The target was methylated-DNA--protein-cysteine methyltransferase from the Terrabacteria group.

Target sequence: MKNIGYYSSGKYLYEIIEENGYIVKIGVVDSICDDVSSSLVVDECIKELDEYFNKKRTVFNVPIKQFGTEFQMKVFEVLKSIPYGHTLSYKDVAILIGKPKASRAVGNACNKNPIMIVVPCHRVIGKNGKLVGFAYGTDLKKELLELER

Starting antibody Fv, numbered sequentially along each chain: VH: EVQLQESGPSLVKPSQTLSLTCSVTGDSIADDDDSWIRKFPGNKLEYMGYIEADGETYYHPSLKSRISITRDTSKNQHYLQLSSVTTEDTATYYCANDVTLYWGEGTLVTVSA VL: DIVLTQSPATLSVTPGDSVSLSCRASQSVEIKFHWYQQKSHESPRLLIKYTTFLESGIPSRFSGSGSGTDFTLSINSVETEDFGMYFCQQFYEFPFTFGGGTKLEIK

Backbone model:
Amino acid sequence: MKNIGYYSSGKYLYEIIEENGYIVKIGVVDSICDDVSSSLVVDECIKELDEYFNKKRTVFNVPIKQFGTEFQMKVFEVLKSIPYGHTLSYKDVAILIGKPKASRAVGNACNKNPIMIVVPCHRVIGKNGKLVGFAYGTDLKKELLELER
Amino acid sequence: EVQLQESGPSLVKPSQTLSLTCSVTGDSIADDDDSWIRKFPGNKLEYMGYIEADGETYYHPSLKSRISITRDTSKNQHYLQLSSVTTEDTATYYCANDVTLYWGEGTLVTVSA
Amino acid sequence: DIVLTQSPATLSVTPGDSVSLSCRASQSVEIKFHWYQQKSHESPRLLIKYTTFLESGIPSRFSGSGSGTDFTLSINSVETEDFGMYFCQQFYEFPFTFGGGTKLEIK
Repeated sequence: MKNIGYYSSGKYLYEIIEENGYIVKIGVVDSICDDVSSSLVVDECIKELDEYFNKKRTVFNVPIKQFGTEFQMKVFEVLKSIPYGHTLSYKDVAILIGKPKASRAVGNACNKNPIMIVVPCHRVIGKNGKLVGFAYGTDLKKELLELER
Repeated sequence: EVQLQESGPSLVKPSQTLSLTCSVTGDSIADDDDSWIRKFPGNKLEYMGYIEADGETYYHPSLKSRISITRDTSKNQHYLQLSSVTTEDTATYYCANDVTLYWGEGTLVTVSA
Repeated sequence: DIVLTQSPATLSVTPGDSVSLSCRASQSVEIKFHWYQQKSHESPRLLIKYTTFLESGIPSRFSGSGSGTDFTLSINSVETEDFGMYFCQQFYEFPFTFGGGTKLEIK
């Protein structure tokens, strides 16, 4: 059973998908395409996103469930450890997962993150602060990083 | 298992150039950042500098006129040269990879007349 | 340069005590911060990387906390092999710097 909700902020429309009591996806979409079938968890996620975008929240408490390869799951756990307003490089994440030579694969895993913002893949940046890739474009990545300053 | 081993002279005279070699086994240095750190008598640690995989070097400002860090990936070695040494350069010298993830055993270098 | 100030300089304890070692940075280093142990005649041993991540092979009685400017290494129930020197290190901004160390010694 899936429940789907939407949240708008700036020029972006976020789709929030819940399954069995857990948020499983947050992503940017072009339009509302499916029937809205909100739940308590989706409503809480929308509330937390609204607080985040209004600078009233720095930590998310909504229940999430992540899926991916063993490598991707290790990357996502490190992403969750990056504090609000802080950043790590792709090399930093690679070191933290015990695969210090896997920076490129870390980048690929970040781009596969199904739960944006709550699992903060936008907080991973390139060498010298360069914004290299983001599943939803580098403009949004820059906006999220600037919000957290 | 990654192992780092420093080699070079244990005694150097003032005004000479200190040259040390770091030999790495168990992994390739080709994609690593390679570092040199020293520990003075009295337990003060100084991060001397490092060379990135792309060849870019970063040197402690106090050493910038005297230090050179280079590497030879075909030999899996990286090197420290410190010119114009004084007795104040007496220290235990360590090599390290990936921002001190793996450290060598260290080698004591004494600068004395 | 970012100055790291470790306190106390020396900590005398009995095995079984729980202790905390402090390191304060002169400006934020975010979480780009390590803890090392160094025993006599040995190279430094990485204990905690990126502020809170326990290095493989390090006993779980060690833990790290903090962010920004205030960092703590905690040892729950000190064992005899834990005595020695402890150093903090930042790698947020070059030149990377170390604290002056805390000596953990038997009471």

All structures and outcomes below were computed, and none was measured experimentally.

## Variant 1

Heavy-chain S28T and D98P were combined with light-chain E30D and F53W. The original residues contacted target K101, K91, H86/T87 and S81/L96, respectively. Predicted affinity decreased sharply. W53 preserved the packing, but P98 lost the K91 salt bridge, and the hydrogen bonds to K101 and T87 disappeared. These losses probably outweighed the gains, including a hydrogen bond from D30 to target H86.

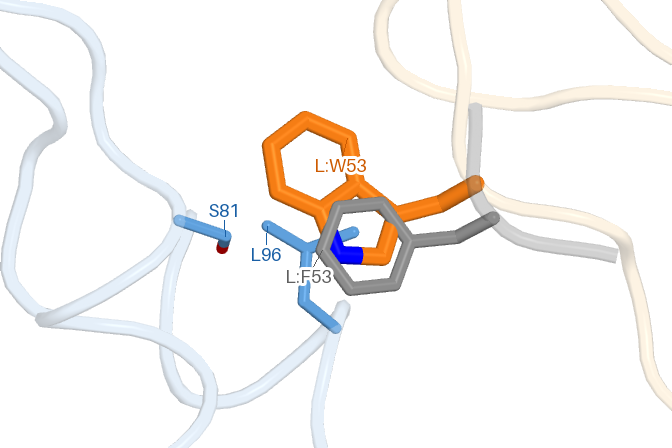
Light-chain F53W is shown beside target S81 and L96, with the old side chain gray, the new one orange and target residues blue. Here and below, any dashes link polar atoms that lie close in one sampled model; some don't hold up in repeat predictions, and the text doesn't count them.

## Variant 2

Heavy-chain S28D, D32Q and D54Y replaced partners of target K101 and K127, while light-chain K32Y replaced a lysine grazing target T87, L88 and D92. The variant was far inferior by the score. It could not be placed reliably, possibly because acids that had paired with target lysines were removed.

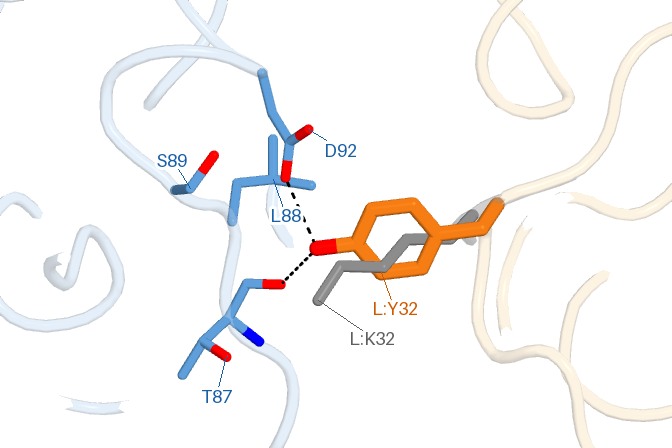
Light-chain K32Y is shown with target T87, L88, S89 and D92.

## Variant 3

The edits were heavy-chain D31W and D32Y with light-chain K32Q and K49W. Heavy-chain D32 had paired with target K101 and light-chain K49 had rested against target L96; the others made marginal contact. The set was computed to be highly unfavorable. No dependable pose emerged, perhaps reflecting the exchange of charges for bulky rings.

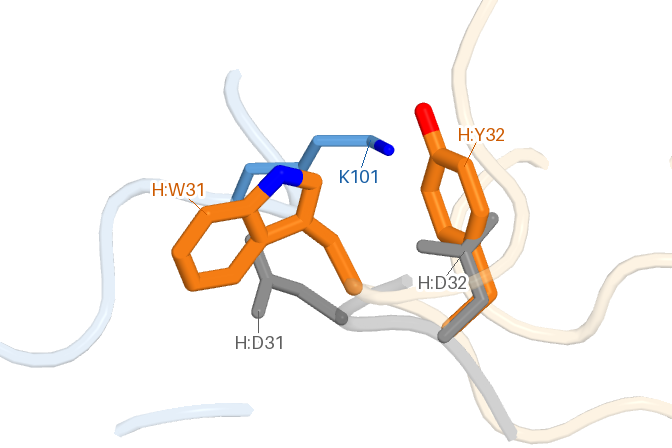
Heavy-chain D31W and D32Y appear near target K101, with the variant overlaid on the earlier design's pose.

## Variant 4

Heavy-chain D27E, S28W and D98F altered partners of target K101 and K91, and light-chain E30T altered the partner of target H86 and T87. The edits were predicted to impair binding greatly. E27 and W28 only brushed K101, while F98 and T30 offered packing alone. Packing apparently could not replace the lost salt bridges and hydrogen bonds.

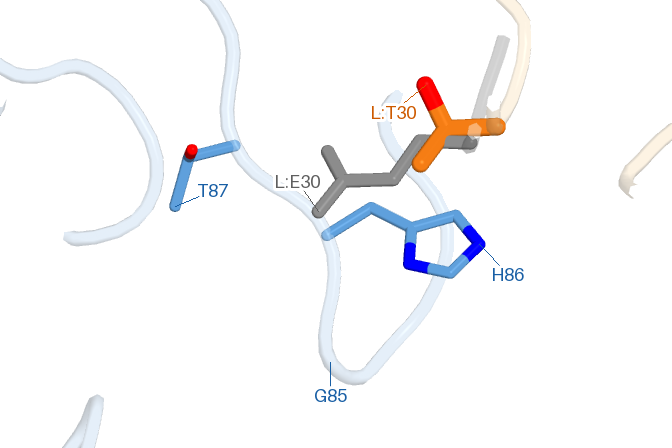
Light-chain E30T is shown with target G85, H86 and T87.

## Variant 5

Light-chain E30T, K49T and F91Q changed residues touching target H86/T87, L96 and, faintly, D92. Predicted affinity decreased steeply. The pose was uncertain, although the shorter side chains may have failed to reach their partners.

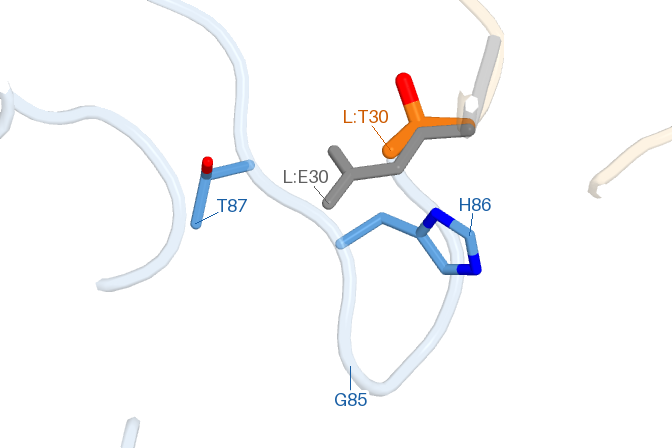
Light-chain E30T appears beside target G85, H86 and T87.

## Variant 6

Heavy-chain D32G removed a partner of target K101, alongside light-chain Y50H and F91T. Y50 had lain against target L88, D92, I95 and L96 and hydrogen-bonded to D92, which F91 grazed. The variant was markedly inferior by the score. H50 lost the hydrogen bond and I95, and G32 and T91 made no lasting contact. The missing polar interactions were a plausible cause.

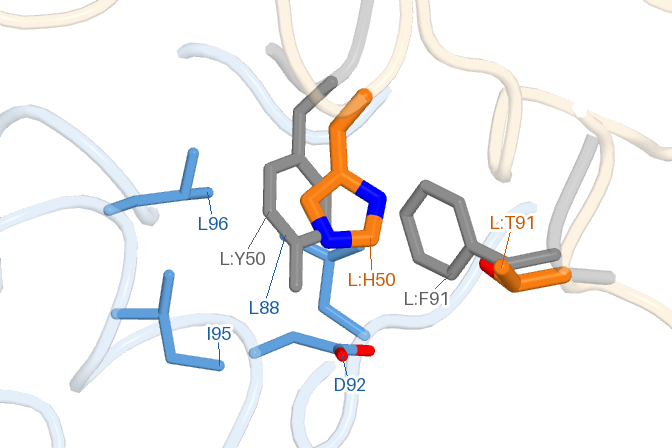
Light-chain Y50H and F91T are shown with target L88, D92, I95 and L96.

## Variant 7

Heavy-chain D98V and L101Y and light-chain E30L replaced the respective partners of target K91, I95 and H86/T87. The combination was computed to be strongly unfavorable. Its placement was unresolved, possibly because valine and leucine could not reproduce the acids' salt bridge and hydrogen bond.

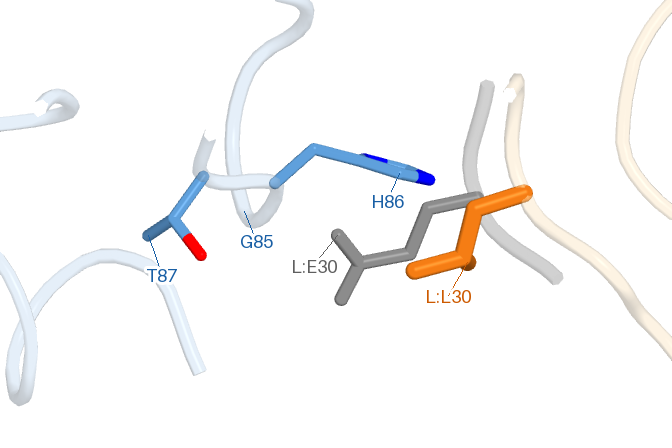
Light-chain E30L is shown with target G85, H86 and T87.

## Variant 8

Heavy-chain E52Q neutralized a partner of target K127, while light-chain E30S, K49N and F53Y changed residues contacting target H86/T87, L96 and S81/L96. Predicted affinity decreased substantially. Without a trustworthy pose, contacts could not explain the decline.

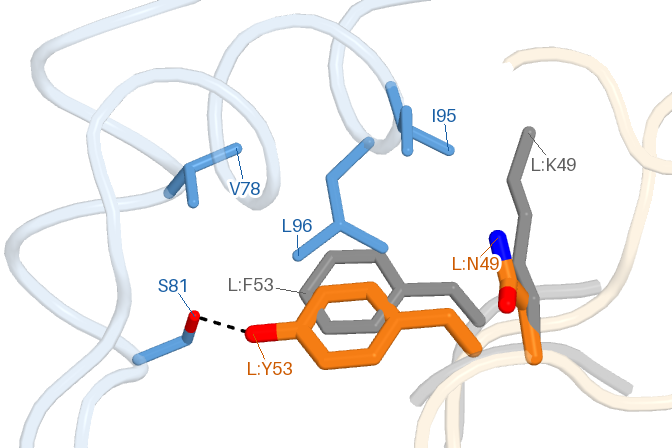
Light-chain F53Y and K49N appear with target V78, S81, I95 and L96.

## Variant 9

Heavy-chain S28I and D31M accompanied light-chain E30R and F91M. S28 and E30 had hydrogen-bonded to target K101 and T87, whereas the others were peripheral. The edits were predicted to impair binding severely. No reliable complex resulted; charge reversal at light-chain position 30 may have contributed.

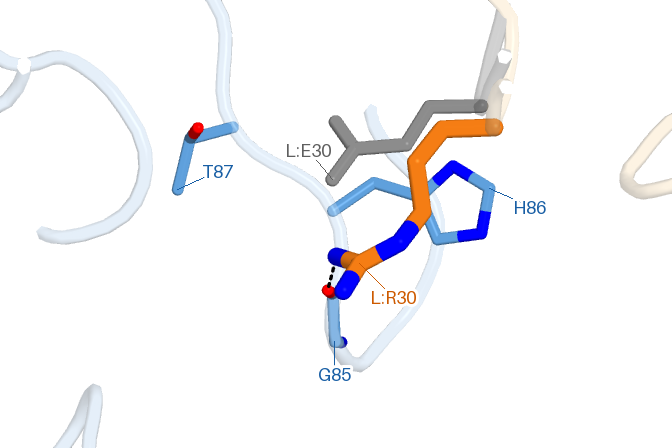
Light-chain E30R is shown with target G85, H86 and T87.

## Variant 10

Heavy-chain E56W and Y58I changed residues without stable contacts, and light-chain Y50P replaced the tyrosine spanning target L88, D92, I95 and L96. The variant was far inferior by the score. Its pose was undetermined, and the likeliest cause was the proline, which lacks tyrosine's aromatic ring and hydroxyl and restricts the backbone.

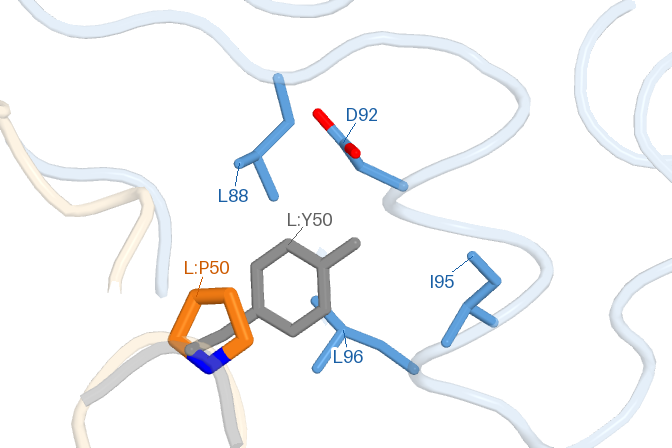
Light-chain Y50P is shown with target L88, D92, I95 and L96.

## Variant 11

Heavy-chain D31R and L101M changed residues near target K91 and I95. Light-chain I31Y and Y50W enlarged residues lying against target P83/L88 and the D92 helix. The set was computed to be very unfavorable. Crowding around target L88 was possible, but the pose was too uncertain to show it.

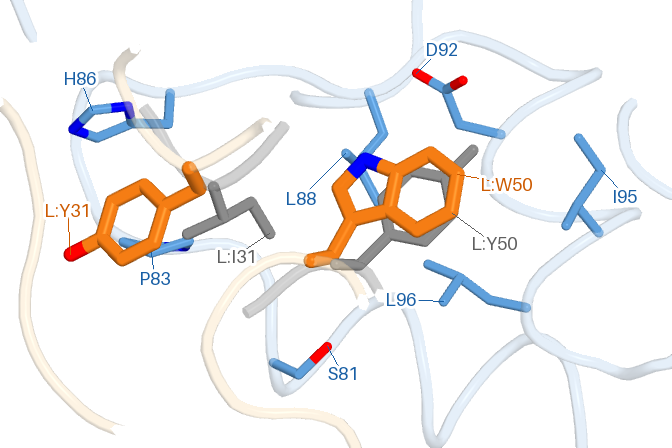
Light-chain Y50W and I31Y appear with target residues including P83, L88, D92 and L96.

## Variant 12

Heavy-chain S28I was combined with light-chain I31M and F53Y. S28 had made a backbone hydrogen bond to target K101, I31 had touched target P83 and L88, and F53 had covered target S81 and L96. Predicted affinity increased, and all three edits entered the working design.

I28 retained the backbone bond, and M31 kept L88 but lost P83. Y53 stayed against L96 and hydrogen-bonded to S81, while light-chain K32 gained a hydrogen bond to the target T87 backbone. Tyrosine plausibly suited this site by offering a ring to the leucine and a hydroxyl to the serine. No edit was isolated, however, and S28I and F53Y had each appeared in an inferior combination.

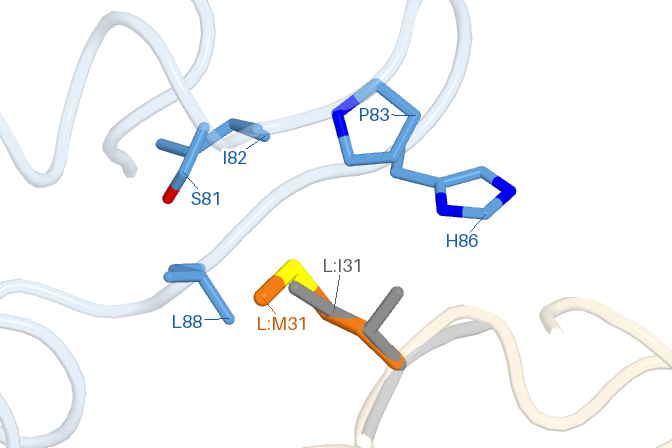
Light-chain I31M is shown with target S81, I82, P83, H86 and L88.

## Variant 13

The heavy chain received D31E, E52D, A53D and V99K. In the working design, E52 had paired with target K127, and the others had no persistent contact. The edits were predicted to improve binding, and all were carried forward.

E31 formed a salt bridge with target K101, D52 and D53 with target K127, and K99 with target D92. Heavy-chain D32 additionally reached target K91, although light-chain Y50 lost target I95. The gain probably reflected better charge matching across the set, with acids facing the exposed lysines and a lysine facing the aspartate.

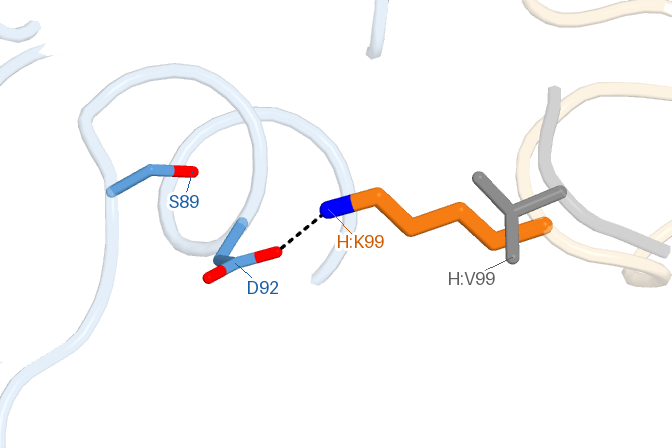
Heavy-chain V99K is shown with target S89 and D92.

## Variant 14

Heavy-chain E31I removed a partner of target K101. Light-chain E30D, M31L and K32T changed residues holding the target's H86–L88 loop. Against the updated working design, predicted affinity decreased sharply. No credible pose was obtained; the shorter D30 and T32 may have fallen short of the target T87 backbone.

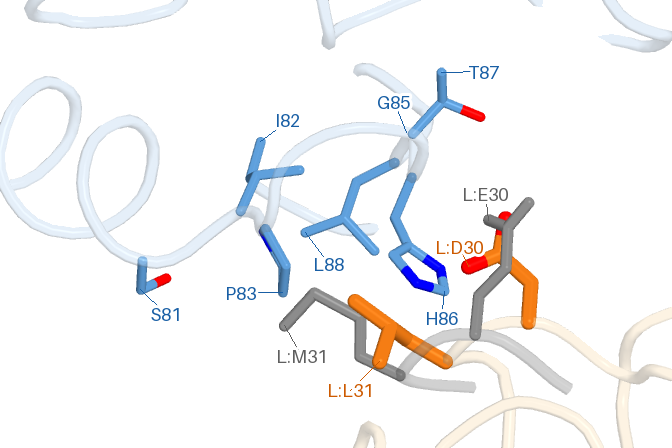
Light-chain M31L and E30D appear with target residues including P83, H86, T87 and L88.

## Variant 15

Heavy-chain D52Q and D98E altered salt-bridge partners of target K127 and K91, and light-chain Y53I replaced the tyrosine at target S81 and L96. The variant was greatly inferior by the score. E98 bridged both K91 and K101, but Q52 only skimmed K127, and I53 lost S81 and scarcely reached L96. Light-chain K49 also lost L96. These losses likely outweighed the contacts gained.

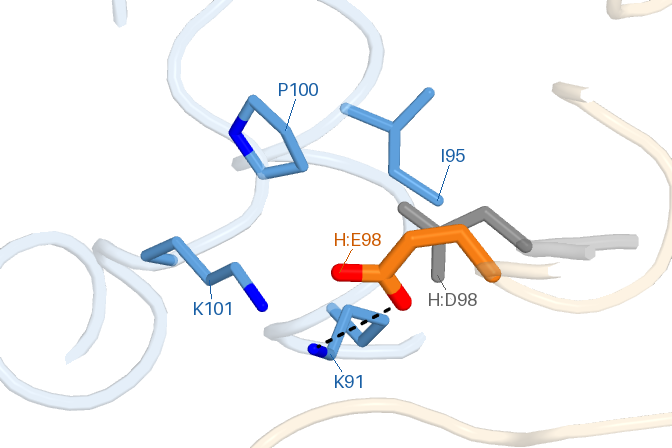
Heavy-chain D98E is shown with target K91, I95, P100 and K101.

## Variant 16

Heavy-chain D53A and K99V reverted partners of target K127 and D92, while heavy-chain D34W and Y58E changed residues lacking steady contacts. The set was computed to be unfavorable, though less so than the other rejected variants. None of the new residues engaged the target steadily, and light-chain K32 lost its bond to target T87. This was consistent with a contribution from the D53 and K99 salt bridges, without isolating either.

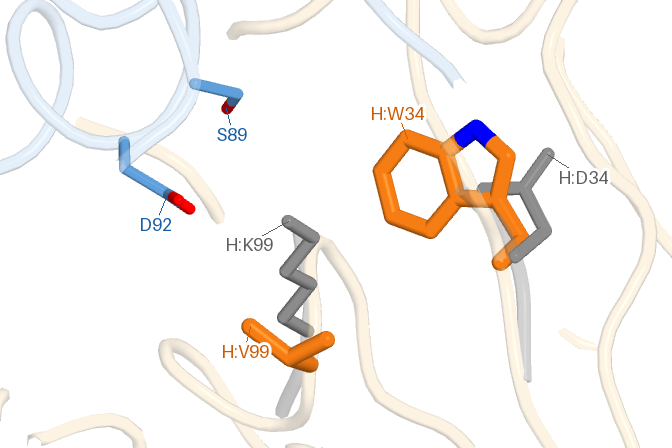
Heavy-chain K99V and D34W are shown with target S89 and D92.

## Final design and target preferences

Variant 13 was the best design by the score. It carried heavy-chain S28I, D31E, E52D, A53D and V99K, with light-chain I31M and F53Y.

Final sequence: VH: EVQLQESGPSLVKPSQTLSLTCSVTGDIIAEDDDSWIRKFPGNKLEYMGYIDDDGETYYHPSLKSRISITRDTSKNQHYLQLSSVTTEDTATYYCANDKTLYWGEGTLVTVSA VL: DIVLTQSPATLSVTPGDSVSLSCRASQSVEMKFHWYQQKSHESPRLLIKYTTYLESGIPSRFSGSGSGTDFTLSINSVETEDFGMYFCQQFYEFPFTFGGGTKLEIK

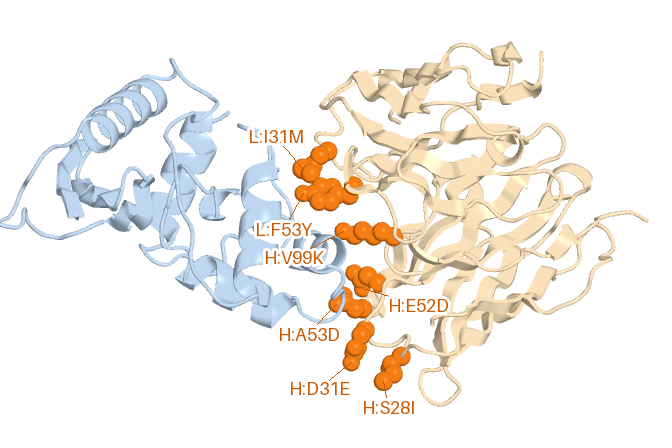
The final complex is shown with the target pale blue, the binder pale orange and side chains differing from the start as orange spheres.

The predictions favored a heavy chain that matched the target's charges: acids at positions 27, 31 and 32 for target K101, at 32 and 98 for target K91, and at 52–54 for target K127, with lysine at 99 for target D92.

In the light chain, they favored packing combined with hydrogen bonds. Tyrosines at 50 and 53 covered target L96 while bonding to target D92 and S81, respectively. Long polar side chains, E30 and K32, reached the target T87 backbone, and M31 and K49 supplied aliphatic surface for target L88 and L96.

The predictions disfavored removing the lysine-facing acids, replacing light-chain E30, K49 or Y50, and trading polar contacts for hydrophobic bulk. Because every variant combined several edits, these preferences for individual positions remained inferences.